# Nanobody variants against the bacterial toxin RelE

The target was the bacterial toxin RelE: MQIIARRTLKQFWAKHPQAEAPLRSWYAVVAKSSWKGSADIKARYGTADFVSDNRVIFDIGGNKYRLVVHVSYTYQRVLVKFIGTHADYDDIDPRTV

The starting nanobody, numbered sequentially along its chain, was: QLQLVESGGGLVQAGGSLRLSCTASGRTYNMGWFRQGPGKEREFVALILRDTGLAYYADSVKGRFTISRDNAKNTLYLQMNSLKSEDTAVYYCAARDDRESYSPRKFYWGKGTRVTVSS

Structure prediction before any mutation:
């Protein structure tokens, strides 16, 4: 999968250093993956939540961080829509961010 | 008690622009904009994170609206371009007064500023 944008993840962990290792691990797994549908994602990320408009919510670093992405299976792309703490996540709507 | 005062609302024709402002009475953490259209529930519009400066938008406004903040003035902005009739709402400023570890986890809300987009 092509991931857009790694820069957003770097900006986040520059201020949240405990997020770097789990986000780098997530990035490495997803970059090597070729997802055909939500079942492929759920098989690797059992706690992932799926919402409308091909959006996926990942738990990062246990319960500390939330990563919201849009997945294009056709283009094999993952767009980062939101990265934040669990508390920051409560301030947005993952269906629309 | 953190107080938020919005300004800049008004009547504008579709395709027009408005800039909303929100002045906070004290130090703020994360800040955002929400809106409530006629007969609708309050919905998320935009959020800017204090620590990173990263901004997030609802898909319905992305590319048209820009959130920004001036920490020296305790002021939040929303630049609204290419306005549509669907953007008609009362717009609310929202803020946290501190990091989650030091304050109760709830937004403080302004009284709102009305935006009306005529066709």
């Amino acid at each position: 999968m092509q991931i857009i944008a790694r820069r957003t993840l770097k900006q986040f962990w520059a201020k949240h250093p405990q997020a770097e290792a789990p986000l780098r691990s997530w990035y490495a797994v997803v970059a090597k993956s070729s997802w055909k549908g939500s079942a492929d994602i759920k098989a690797r990320y059992g706690t992932a939540d799926f919402v409308s408009d091909n959006r996926v919510i990942f738990d990062i670093g246990g319960n500390k961080y939330r990563l919201v992405v849009h997945v294009s299976y056709t283009y094999q792309r993952v767009l980062v829509k939101f990265i934040g703490t669990h508390a920051d996540y409560d301030d947005i709507d993952p269906r629309t961010v | 008690q953190l107080q938020l005062v919005e300004s800049g609302g008004g009547l504008v024709q579709a395709g027009g622009s408005l800039r909303l402002s929100c002045t906070a009475s004290g130090r703020t953490y994360n800040m955002g904009w929400f809106r409530q259209g006629p007969g609708k529930e309050r919905e998320f519009v935009a959020l800017i994170l204090r620590d990173t400066g990263l901004a997030y938008y609802a898909d319905s406004v992305k590319g048209r609206f820009t959130i920004s903040r001036d920490n020296a003035k305790n002021t939040l902005y929303l630049q609204m371009n290419s306005l549509k009739s669907e953007d008609t709402a009362v717009y609310y400023c929202a803020a946290r007064d501190d990091r989650e570890s030091y304050s109760p986890r709830k937004f403080y809300w302004g009284k709102g500023t009305r935006v009306t987009v005529s066709s």

Every structure and binding outcome here came from computation, and none was measured.

1. Arg50Ala increased predicted affinity. The starting nanobody had no reliable placement on RelE, whereas this design did, although Ala50 itself made no consistent contact. The long, charged arginine may have obstructed docking. This design became the incumbent, the one on which further replacements were made.

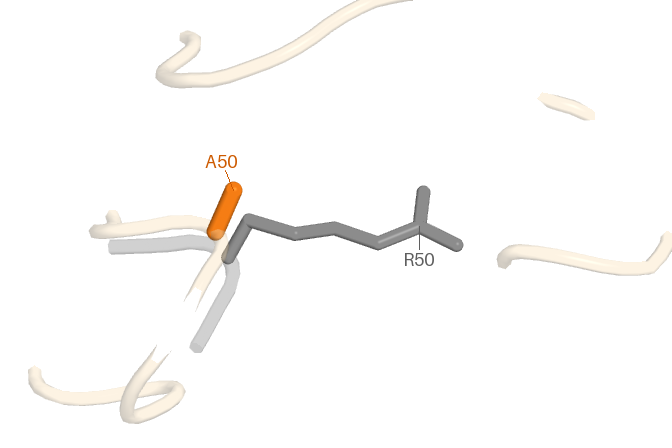
Arg50Ala, with the old side chain gray and the new one orange; target residues, blue in the close-ups, are too distant to appear here. Throughout, dashed lines are the polar contacts of just the one model drawn; some don't hold up in repeat predictions, and the text doesn't count them.

2. Asp51Thr was computed to be unfavorable. The binder's Asp51 had hydrogen-bonded to RelE His16 while sitting near the like charge of RelE Asp88. Threonine removed that charge, yet no convincing complex emerged, suggesting that the bond to histidine was worth more than the repulsion cost.

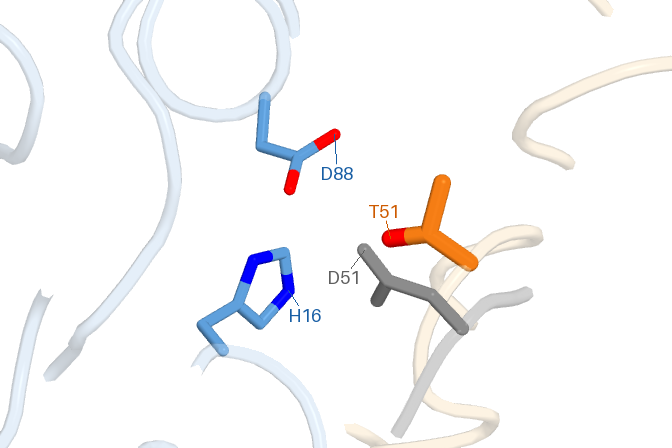
Asp51Thr with target His16 and Asp88.

3. With Tyr56Leu/Ser101Glu, predicted affinity decreased. Tyr56 had rested against target Lys81, Phe82 and Val97 and hydrogen-bonded to the backbone of Ile83, while Ser101 had touched target Ala87. Leucine lacks the ring and hydroxyl, and glutamate adds charge near an acidic stretch of RelE. Either could explain why the placement became uncertain.

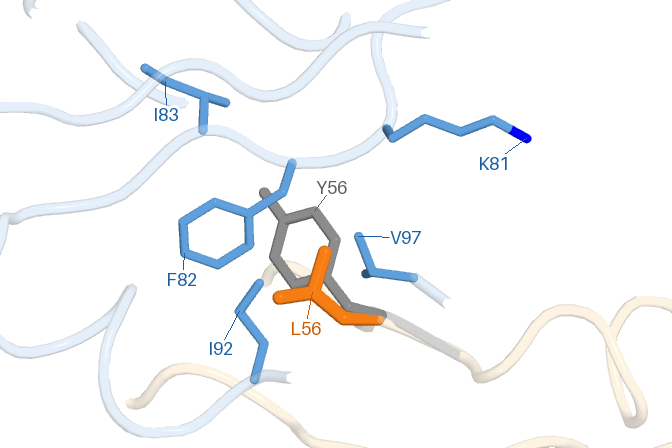
Tyr56Leu laid onto the earlier pose, with target Lys81, Phe82, Ile83, Ile92 and Val97.

4. Phe107Tyr lowered predicted affinity. The phenylalanine had lain against RelE Asp91, and adding a hydroxyl left the design without a dependable binding mode. Perhaps the rigid ring held that group where it could not be accommodated.

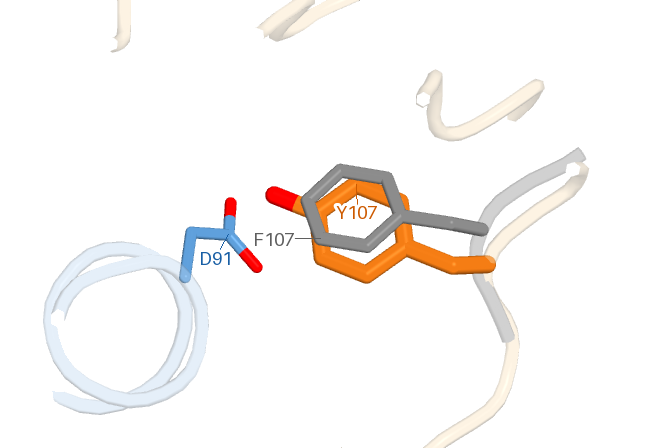
Phe107Tyr with target Asp91.

5. Asp51Glu was computed to be strongly unfavorable. Glutamate kept the charge of the aspartate that had bonded to target His16, but the nanobody no longer docked convincingly. Since the two differ by only a methylene, reach and geometry probably mattered here, and charge alone was not enough.

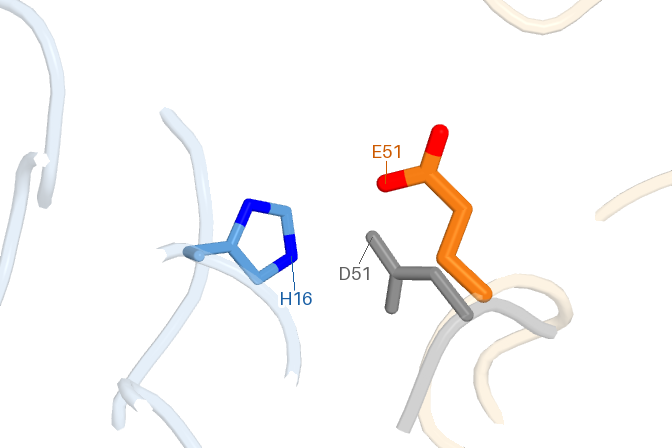
Asp51Glu with target His16.

6. For Asp51Ser/Tyr56Val, predicted affinity fell. The pair removed both the carboxylate that had bonded to RelE His16 and the ring that had covered RelE Lys81, Phe82 and Val97, and no clear orientation remained. Both smaller side chains plausibly fell short of their partners, but their effects could not be separated.

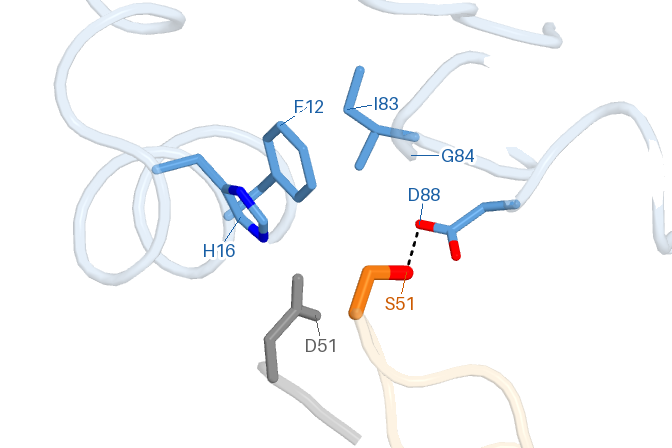
Asp51Ser with target Phe12, His16, Ile83, Gly84 and Asp88.

7. Leu54Val caused a large decrease in predicted affinity. Leu54 had leaned on Gln11 in a target helix, and the valine design could not be placed with confidence. Valine is also hydrophobic, but it is shorter and branches next to the backbone, so it may have failed to reach the helix.

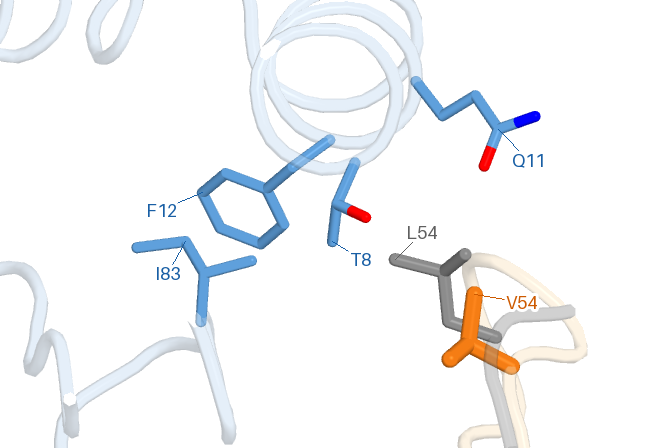
Leu54Val with target Thr8, Gln11, Phe12 and Ile83.

8. Leu54Ser was computed to be highly unfavorable as well. A small polar group took the place of the leucine that had met target Gln11, and docking again became unreliable. Together with valine, this pointed to a need for a longer nonpolar side chain.

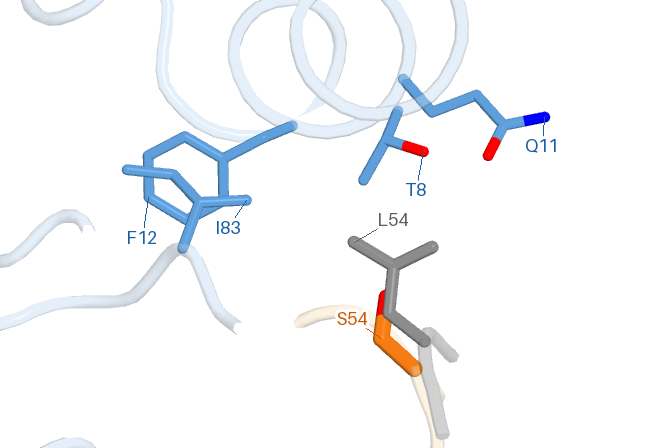
Leu54Ser with target Thr8, Gln11, Phe12 and Ile83.

9. With Tyr56Glu, predicted affinity dropped sharply. Glutamate might in principle pair with RelE Lys81, but no credible complex formed. It probably could not replace the ring's packing against hydrophobic RelE Phe82 and Val97, where burying a charge would be costly, or the tyrosine's bond to the target backbone.

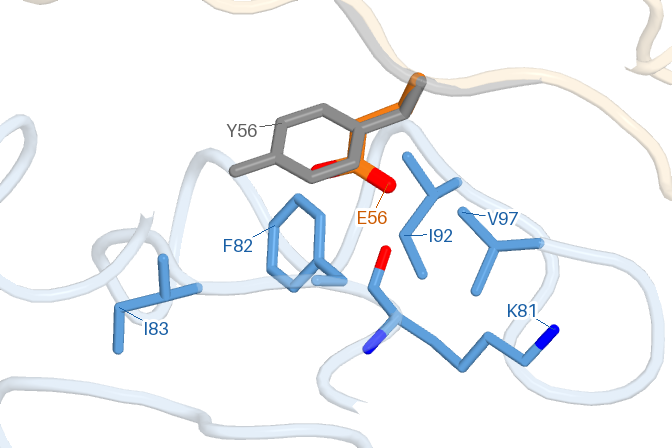
Tyr56Glu laid onto the earlier pose, with target Lys81, Phe82, Ile83, Ile92 and Val97.

10. Phe107Gln produced a large increase in predicted affinity. Where phenylalanine had only pressed against target Asp91, glutamine hydrogen-bonded to it, and a flexible amide plausibly suited that carboxylate better than either aromatic ring. Elsewhere, binder Phe44 gained contact with target Val97, while binder Asn30 lost its own bond to Asp91. This design, which also carried Ala50, became the incumbent.

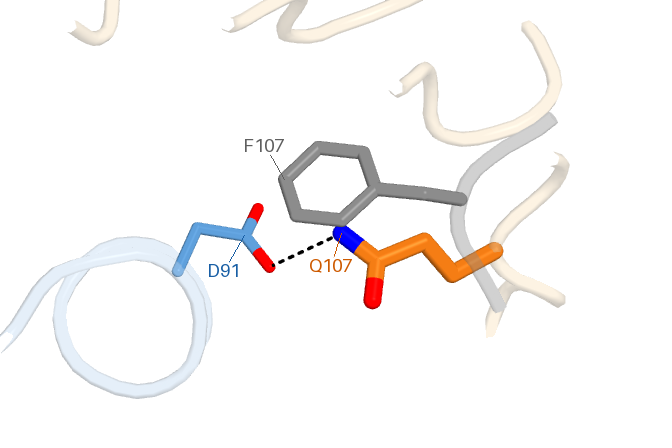
Phe107Gln with target Asp91.

11. Leu47His was computed to be very unfavorable. Leu47 had nestled against RelE Asp91 and Ile92, and with histidine the binding mode was unresolved. A flat, polar ring was likely a poor match for the aliphatic surface of the isoleucine.

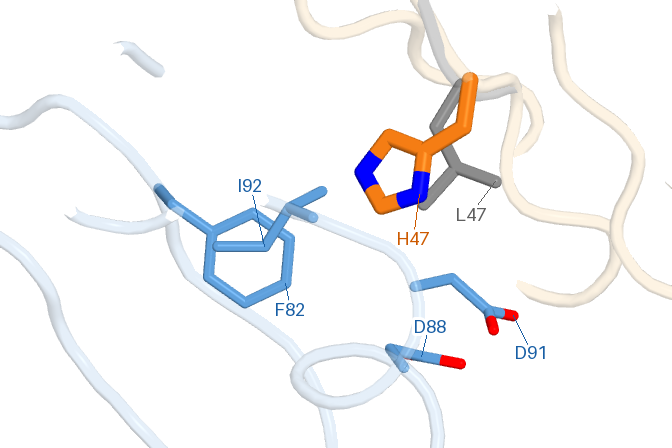
Leu47His laid onto the earlier pose, with target Phe82, Asp88, Asp91 and Ile92.

12. Tyr29Gly left predicted affinity essentially unchanged. The tyrosine had only grazed target Asp88, and glycine made no lasting contact, so little interface was lost. The incumbent kept Tyr29.

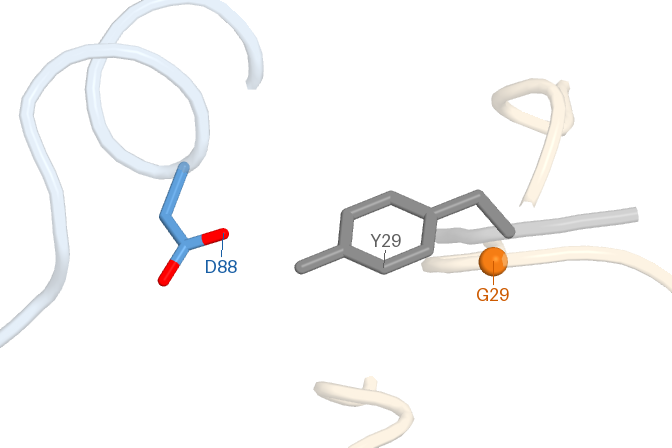
Tyr29Gly with target Asp88.

13. Leu49His/Leu54Met was computed to be favorable. His49 preserved leucine's packing against RelE Asp88 and added a hydrogen bond to it. In the incumbent, Leu54 had sat against RelE Gln11 and Phe12, whereas the longer, flexible methionine lightly brushed those two along with Thr8 and Ile83. Binder Asn30 regained its bond to target Asp91 as Gln107 lost its own. This comparison could not assign the gain to either replacement, and both were carried into the new incumbent.

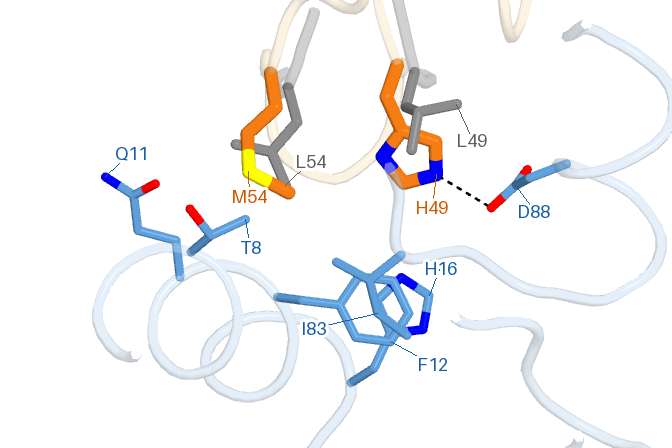
Leu49His/Leu54Met with target Thr8, Gln11, Phe12, His16, Ile83 and Asp88.

14. With Tyr29Gly/His49Leu, predicted affinity stayed about level. Leu49 still touched target Asp88 but could not hydrogen-bond to it, and Gly29 lost tyrosine's faint contact there. The bond to target Asp91 passed from Asn30 back to Gln107, and binder Thr52 lost its packing against target Phe12. Holding level without His49 hinted that Met54 had contributed to the previous gain. The incumbent was retained.

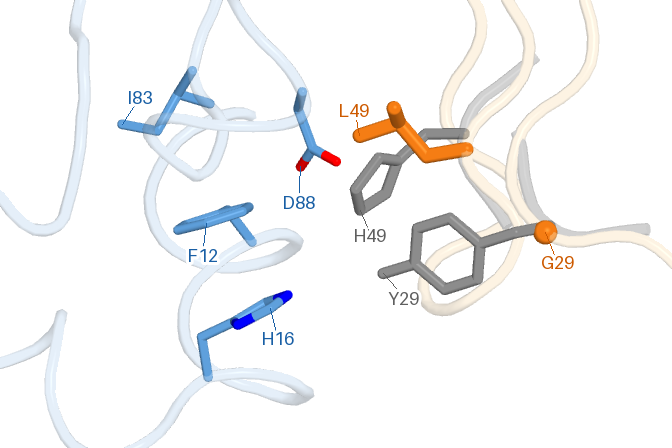
Tyr29Gly/His49Leu with target Phe12, His16, Ile83 and Asp88.

15. Leu47Lys/Thr52Lys decreased predicted affinity greatly. Leu47 had contacted RelE Asp91 and Ile92, and Thr52 had contacted RelE Phe12 and Lys15, but the new design found no trustworthy fit. Both lysines brought charge to partly hydrophobic sites, and Lys52 may also have been repelled by target Lys15. Neither could be blamed alone.

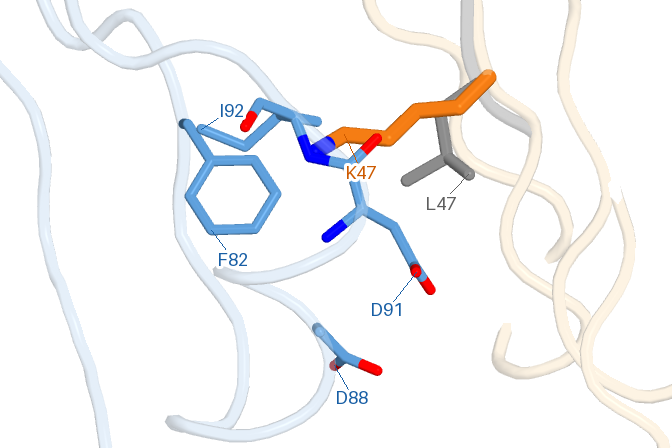
Leu47Lys laid onto the earlier pose, with target Phe82, Asp88, Asp91 and Ile92.

16. Tyr29Gly, made alone on the incumbent carrying His49 and Met54, was computed to be unfavorable. As before, only a glancing touch on target Asp88 disappeared, so the contacts did not explain the decrease. Both neutral designs with Gly29 had carried Leu49, suggesting that the effect depended on the rest of the binder.

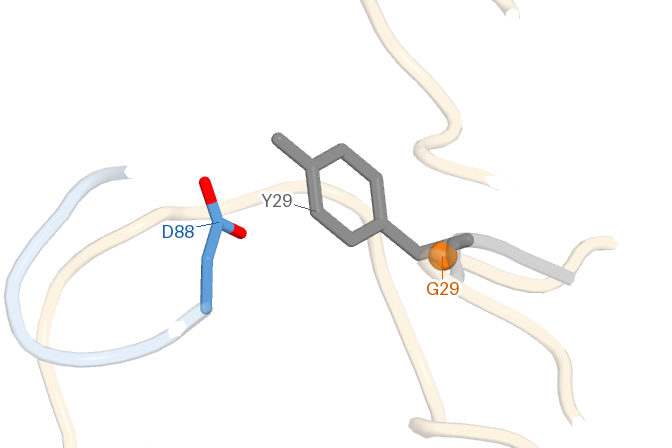
Tyr29Gly with target Asp88.

The best overall was design 13, which carried Leu49His/Arg50Ala/Leu54Met/Phe107Gln. Its predicted affinity was far above that of the start, and its interface was modelled with moderate confidence.

Its sequence was: QLQLVESGGGLVQAGGSLRLSCTASGRTYNMGWFRQGPGKEREFVALIHADTGMAYYADSVKGRFTISRDNAKNTLYLQMNSLKSEDTAVYYCAARDDRESYSPRKQYWGKGTRVTVSS

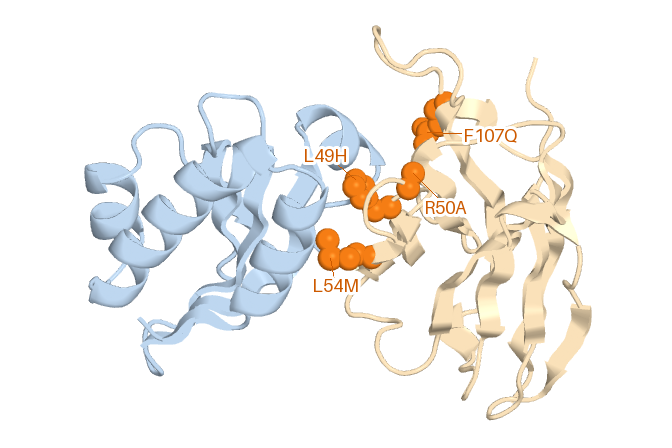
The whole final complex, with RelE pale blue, the nanobody pale orange and the side chains that differ from the start as orange spheres.

The predictions favored a binder that combined hydrophobic packing with well-placed polar groups. For packing, they favored tyrosine at binder position 56, against RelE Lys81, Phe82 and Val97 and bonded to the Ile83 backbone. They also favored leucine at 47 against RelE Ile92, and a long nonpolar side chain, leucine or methionine, at 54 beside RelE Gln11 and Phe12.

Among polar groups, they favored aspartate at 51 for RelE His16, and glutamine over an aromatic ring at 107 near RelE Asp91, although that glutamine's hydrogen bond did not persist in the best design. Position 49 accepted histidine or leucine against RelE Asp88, and alanine was preferred to arginine at 50.

Other binder residues supported the modelled interface but were never varied alone. Asn30 hydrogen-bonded to target Asp88 and Asp91, Arg96 formed a salt bridge with target Asp91, Phe44 lay against target Ile92, Asp93 and Val97, and Thr52 met target Phe12 and Lys15. Binder Asp59 formed salt bridges with target Arg55 and Lys81 and a backbone hydrogen bond with target Thr96. Like charges remained close between binder Asp59 and target Asp53, and between binder Lys62 and target Lys81.

The predictions argued against shortening the side chain at 54, putting glutamate at 56 or histidine at 47, and introducing lysines at 47 and 52 together. Even conservative-looking replacements, such as Asp51Glu and Phe107Tyr, were computed to be unfavorable.